Nanobody substitutions against a Paenibacillus helix-turn-helix protein

The nanobody covers a surface of a Paenibacillus helix-turn-helix protein formed by several helices and their adjoining loops. This surface mixes nonpolar proline and methionine side chains with tyrosine, histidines, acidic residues and exposed backbone. The effects described here come from computational assessment of modelled structures, not from experiments.

Target sequence: MLPFTRSCPLLRLNLQERMQIETLLNSVISEMRDQPTGYSLRIRNLAIELLLFTARRMLNHQILPSEERSPIETKVTEVVRYINAHFGEPLPLDMISNHFYISKSYLSRVFKEITGFGYSEYVSITRIREAERLLRDTNWSIMQISEHCGFDNFSHFGKMFKKLTGLSP

Starting nanobody: QVQLQESGGGLVQPGGSLRLSCAASGSTLSGAPTGWYRQVPGKERELVATINADGIKMFADSARGRFTISRGNAKNTVYLQMNNLKPEDTAVYYCWSRYRYRSGLRTWGQGTQVTVSS

Here is the predicted structure of the unmutated complex.
């Protein structure tokens, strides 16, 4: 039985679930673009994970009360989407909080509570993932990659890259 | 190579307004994230406002509610409209633009002085 084929109602997802789906979809896109050895099997496995995720969510929906996304979860989701789309641009917390009409201190706290990552940490992770891709896929210098990914300080880029990947760029 | 030229700075009394221009030569600013930094001597540069490729505008706390940023019709110009200016807004204002299409290289202007004094 395929739970997601029963009807066309929207499947409501909390922020963590949405981030999981976005991660899966981004992995599919990366596999299709880069086509590493075994990519066809990996894409099949990612599709199976997506099916399992949706099936588990629909079954839990029947057993547990459906939760509506709170206004703050919606705002944090929008912030995450913005970071994922714009990580190469300056993203100081005060400018983001002003754009989304939320205080800086409140956004910092709830971002961590909801995503599990500090705001600056999440931005750095997103930038380093792109840096890894560019190191594989281009002949750009390490300096060009650092600037493209949004780092203003090359020393900081090197430290963060090593911290998050275990390797020097 | 893109070059940026700032203009529109000057002396203004508190509560006054100025409009800064950032004009690109040799290319357009359409699709290029563009922003304004300011620097007071002896302090680090402060990001004041940005407009990204999608037209989304963002402002620092110091500029919120007083400044606006926009693209000009000619697509090679970005404006910073500064209203209700205060003495603490006195600084050299630098335009900054980043062309992702050109491997992420950044371009800066030479700066324009804004002085707010009675």

Residues are numbered sequentially along each chain, not by an antibody scheme. At the start, the binder's framework residue L47 rests on target P90, P92 and M95, while CDR2 lies against target Y82, H86, M95 and H99. Binder D61 and R64 hydrogen-bond to target N98, and CDR3 reaches target P90, E147, H148 and D152. Each variant is made from, and compared with, the best design so far, called the parent.

A53S changes a CDR2 alanine that only grazes target E89. The modelled interface is essentially unchanged, and the parent stays. The serine brushes target H86 and E89, but its hydroxyl forms no steady hydrogen bond.

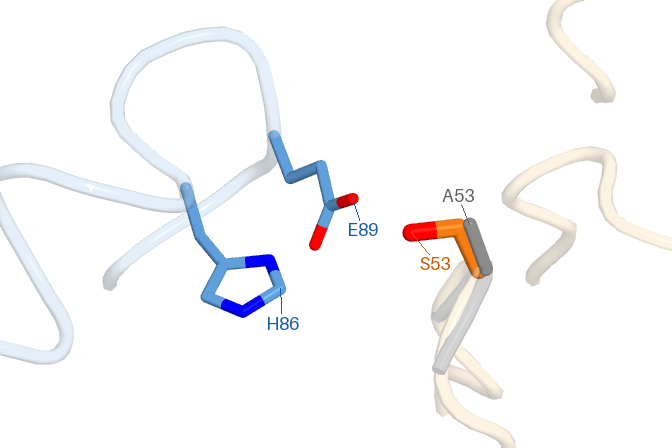
A53S beside target H86 and E89, with the old side chain in gray, the new one in orange and target residues in blue. Only one of the repeated predictions is pictured each time, with dashes for its possible hydrogen bonds; the text follows the consensus of the predictions, so the two can differ.

M58L and R98K come together. Binder M58 in CDR2 lies against target Y82, M95, I96 and H99, while R98 in CDR3 hydrogen-bonds to the backbone of target G88, E147 and H148 and leans on H148. The modelled interface improves, and this variant becomes the parent. Leucine touches just M95 and H99, and lysine keeps the backbone bonds. The less flexible leucine may be easier to hold in place, and lysine's amine suits backbone carbonyls, but neither substitution can be credited alone.

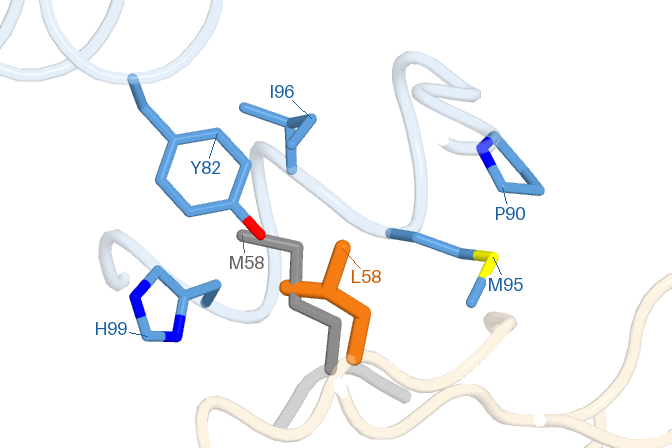
M58L with target Y82, P90, M95, I96 and H99.

Y101A removes a CDR3 ring that has only marginal contact with target E89 and H148. The predicted effect is neutral, so the parent is retained. Alanine makes no lasting contact, which suggests that the ring contributes little to the interface.

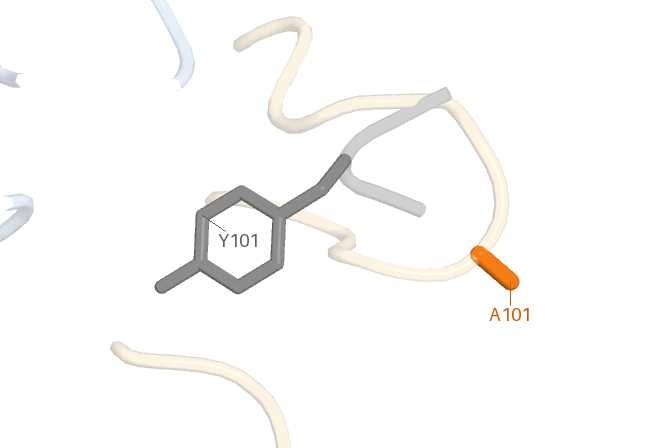
Y101A, with the old binder laid onto the new pose and no target residue near enough to draw.

A53S returns alongside R100P in CDR3. Neither old residue touches the target consistently in this parent. The pair is expected to help, and both substitutions are carried forward. S53 now hydrogen-bonds to target H86 and E89, with a backbone bond to E89 as well, and binder D54 replaces N52 as a partner of H86. P100 stays off the target. Since serine alone made no difference earlier, its bonds may depend on proline shaping CDR3, or on the L58 and K98 already present.

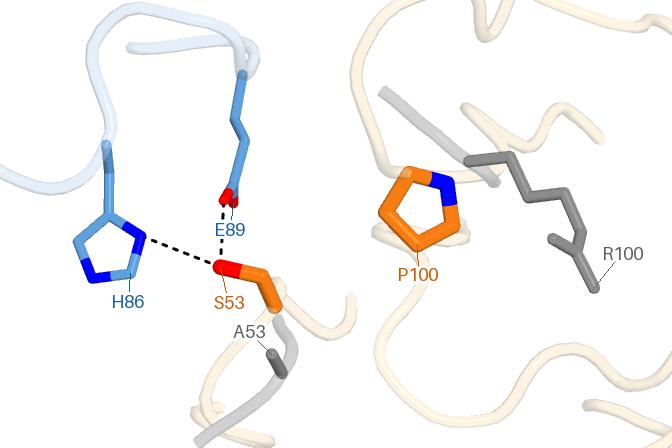
A53S and R100P with target H86 and E89.

P33R replaces a CDR1 proline that sits against target E89, and F59W enlarges a CDR2 residue whose backbone bonds to target N98. The combination is expected to hurt badly and is dropped. The nanobody cannot be placed reliably on the target, so there are no new contacts to interpret. Either larger side chain might disturb the fit.

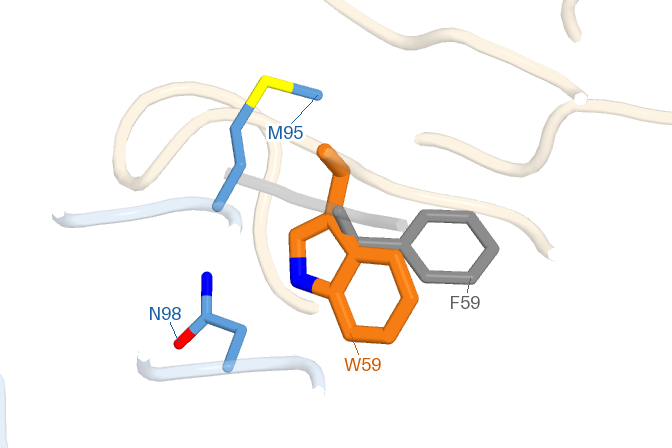
F59W with target M95 and N98.

R102T and L105G both alter CDR3, where R102 skims target W140 and H148 and L105 rests on target E147. The modelled interface deteriorates, and the parent stays. Threonine only grazes W140, and glycine scarcely reaches E147. Binder K98 loses its bond to the E147 backbone, and S53 loses its side-chain bonds. Removing the leucine may loosen the loop around K98, though the threonine could also contribute.

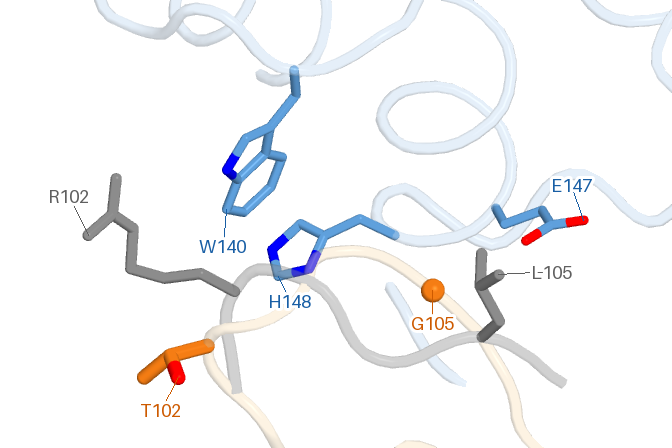
L105G and R102T with target W140, E147 and H148.

D54Y replaces the CDR2 aspartate that touches and hydrogen-bonds to target H86. The modelled interface deteriorates sharply, and the substitution is discarded. No dependable arrangement of the complex emerges. A short carboxylate plausibly suits this histidine in a way that a bulky, neutral ring cannot.

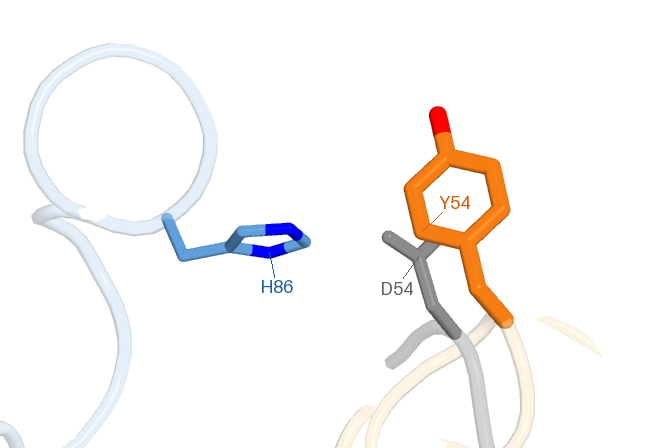
D54Y beside target H86.

W96V and K98S shorten two CDR3 side chains. W96 lies on target P90, while K98 bonds to the backbone of target G88, E147 and H148 and presses against H148. A large deterioration is predicted, so the parent is kept. Neither new residue holds a contact with the target, and binder S53 and D54 lose hydrogen bonds too. Valine and serine are probably too short to span the gap.

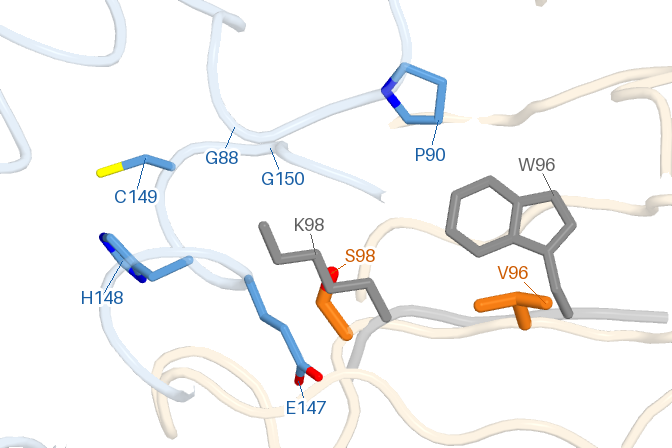
K98S and W96V with target G88, P90, E147, H148, C149 and G150.

K98L changes only that lysine, with its bonds to the target backbone, and leaves W96 in place. It is expected to hurt and is not adopted. Leucine settles against target E89, the backbone bonds disappear, and binder S53 and D54 again lose hydrogen bonds. Position 98 appears to need a long hydrogen-bond donor. The milder loss here hints that W96 matters as well, although the two variants also differ at position 98.

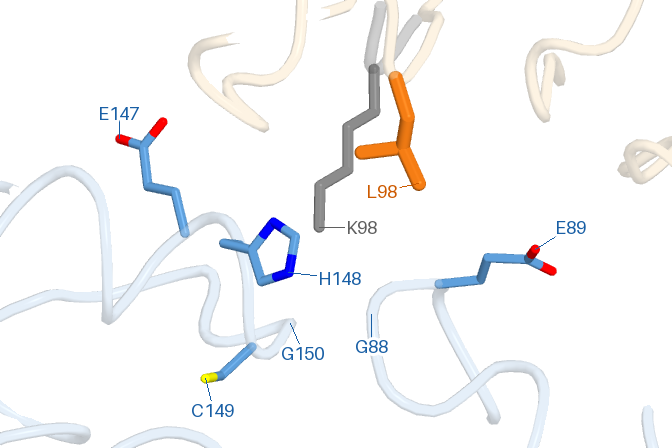
K98L with target G88, E89, E147, H148, C149 and G150.

L58T is paired with R106Y. Binder L58 contacts target M95 and H99, and R106 in CDR3 forms a salt bridge with target D152. Together they are expected to hurt severely, and neither is kept. The placement of the binder is too uncertain to assign contacts. Threonine offers less nonpolar surface and tyrosine lacks the positive charge, so either could be responsible.

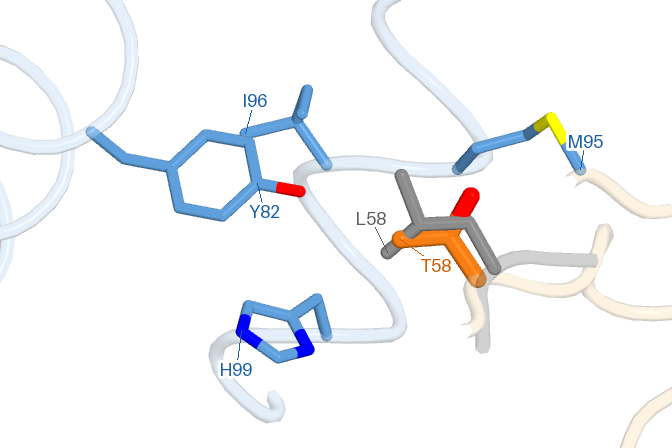
L58T with target Y82, M95, I96 and H99.

S53T and L105P change the binder serine that bonds to target H86 and E89 and the leucine that rests on target E147. The modelled interface deteriorates greatly, leaving the parent in place. Proline still touches E147, but threonine has no stable target contact. Its extra methyl group may disturb the hydroxyl's position, while proline could strain CDR3.

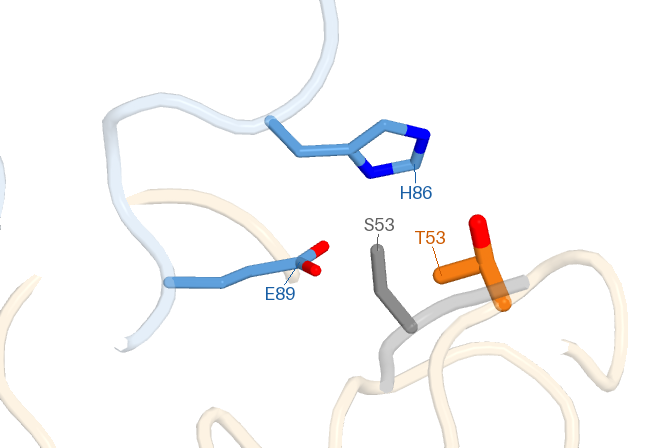
S53T beside target H86 and E89.

L58T appears again, now with F59S. In the parent, L58 lies against target M95 and H99, and the F59 backbone bonds to target N98. This variant is expected to hurt considerably and is set aside. All of those contacts survive, so they do not explain the result. Binder L105 does leave target E147, and the smaller polar residues might support CDR2 less well.

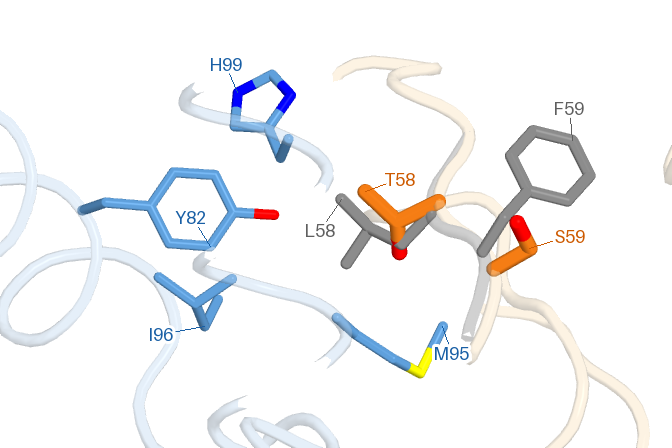
L58T and F59S with target Y82, M95, I96 and H99.

S53G removes the hydroxyl that bonds to target H86 and E89, while R102L replaces an arginine that brushes target W140 and H148. The modelled interface deteriorates, and the parent remains. Glycine makes no steady contact, and leucine merely grazes W140. Binder D54 lets go of H86 and N52 takes it back, as in the starting design. This suggests that serine helps organize CDR2, though its effect is not isolated.

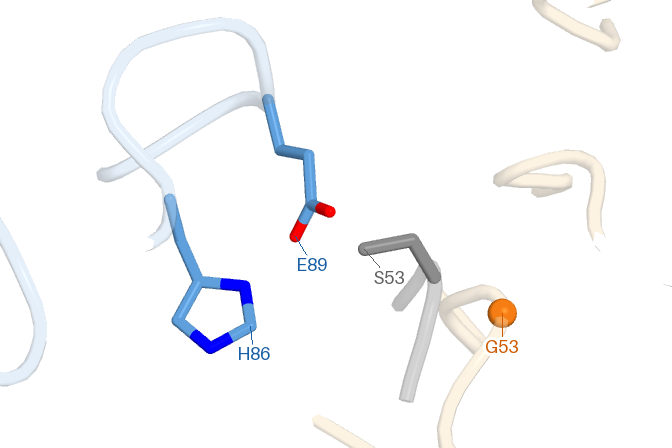
S53G beside target H86 and E89.

S53T and L58Y enlarge the serine at target H86 and E89 and the leucine at target M95 and H99. The pair is expected to hurt greatly and is rejected. No trustworthy pose is found, so crowding along CDR2 is only a possible explanation.

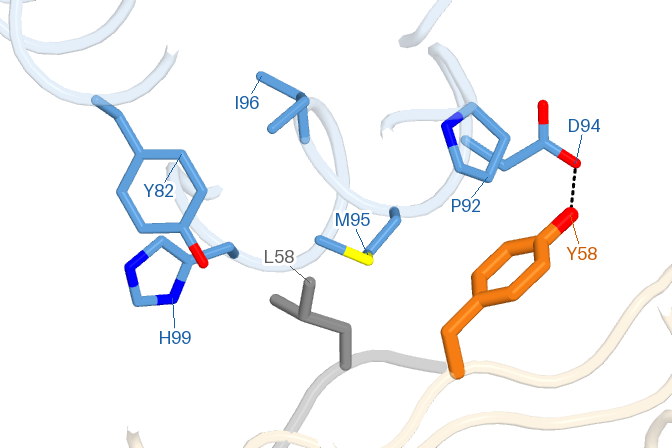
L58Y with target Y82, P92, D94, M95, I96 and H99.

T50Y replaces a CDR2 threonine that, in this parent, scarcely reaches target M95. The modelled interface improves, and the variant becomes the new parent. Tyrosine lies against target P90 and M95 and hydrogen-bonds to the P90 backbone. Its ring probably fills spare room over these nonpolar residues while carrying a hydroxyl to the loop. Elsewhere, binder R106 gains a salt bridge with target E147 and a bond to the D152 backbone, while K98 stops pressing on H148.

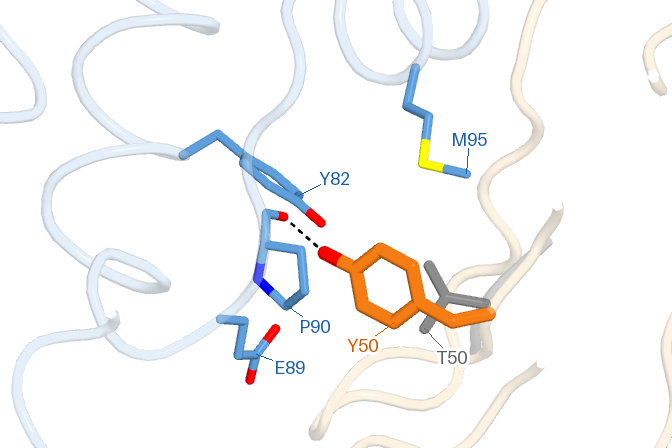
T50Y with target Y82, E89, P90 and M95.

L58F puts an aromatic ring in place of the leucine on target M95 and H99. The modelled interface deteriorates markedly, so leucine stays. Phenylalanine keeps those contacts and adds target Y82 and I96, but binder F59 and D61 lose their bonds to target N98, and R106 loses its bridge to E147. The rigid ring may push neighbouring parts of the binder out of position, at a cost that the added packing does not repay.

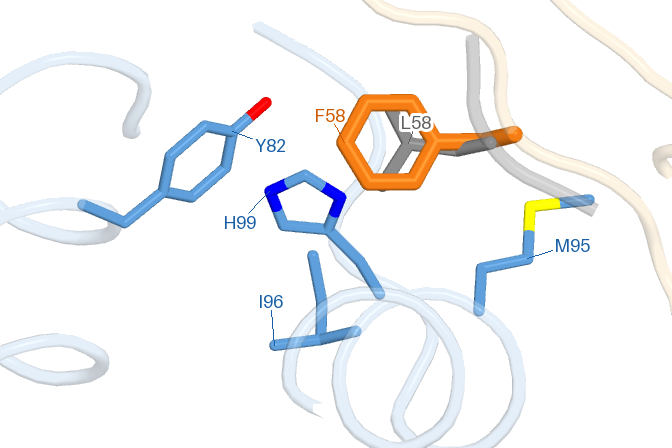
L58F with target Y82, M95, I96 and H99.

S53T is combined with L58W. In this parent, S53 bonds to target E89 through side chain and backbone, and L58 still contacts target M95 and H99. The combination is expected to hurt badly and is not carried forward. The binder shifts, with T53 bonding to target H86 and W58 lying on P92, D94 and M95 and bonding to D94. Binder L47 leaves P92 and M95, and Y50 loses its bond to P90. Tryptophan seems too large to fit without displacing the binder, though threonine may share the blame.

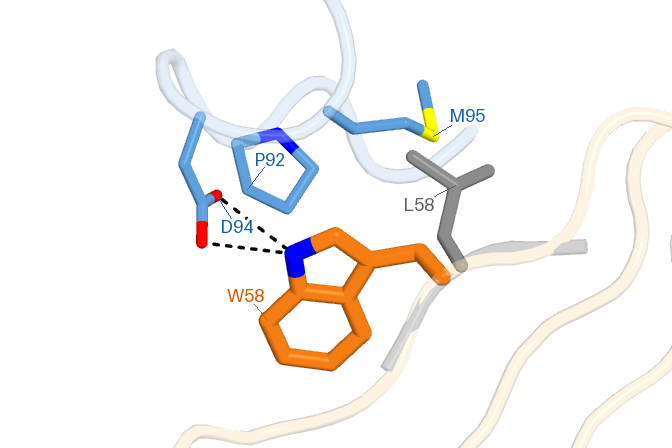
L58W with target P92, D94 and M95, with the old binder laid onto the new pose.

The best design overall carries T50Y, A53S, M58L, R98K and R100P. Its interface is predicted with confidence and is computed to be far better than the starting one.

Final nanobody: QVQLQESGGGLVQPGGSLRLSCAASGSTLSGAPTGWYRQVPGKERELVAYINSDGIKLFADSARGRFTISRGNAKNTVYLQMNNLKPEDTAVYYCWSKYPYRSGLRTWGQGTQVTVSS

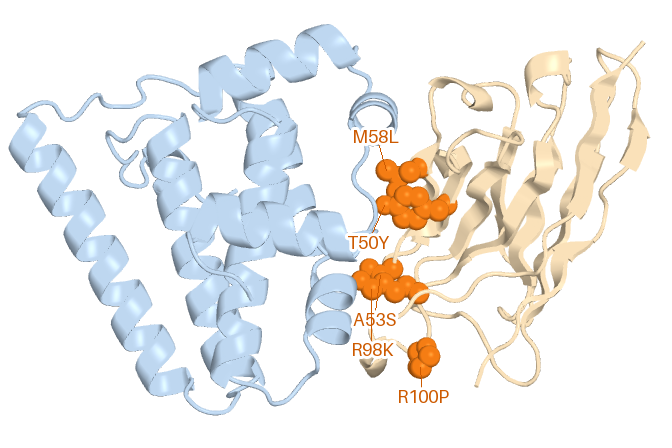
The whole final complex, with the target in pale blue, the binder in pale orange and side chains that differ from the start as orange spheres.

The predictions favor a binder that covers target P90, P92 and M95 with nonpolar and aromatic side chains, here L47, Y50 and W96, with the tyrosine also bonding to the backbone. Beside target M95 and H99, binder position 58 does best with a medium aliphatic residue such as leucine. The favored polar contacts come from a serine at 53 for target E89, an aspartate at 54 for target H86, and a long, positively charged donor at 98 for the backbone of target G88, E147 and H148. The best model also keeps binder L105 and R106 against the acidic patch of target E147 and D152, and binder F59, D61 and R64 bonded to target N98.

The predictions argue against phenylalanine at binder position 58, tyrosine at 54 and leucine at 98. Other rings or threonine at 58, threonine or glycine at 53, and replacements of P33, F59, W96, R102, L105 or R106 also fare poorly, although that evidence comes only from paired substitutions. Added bulk is favored where there appears to be room, as at position 50, and disfavored where it costs the surrounding hydrogen bonds.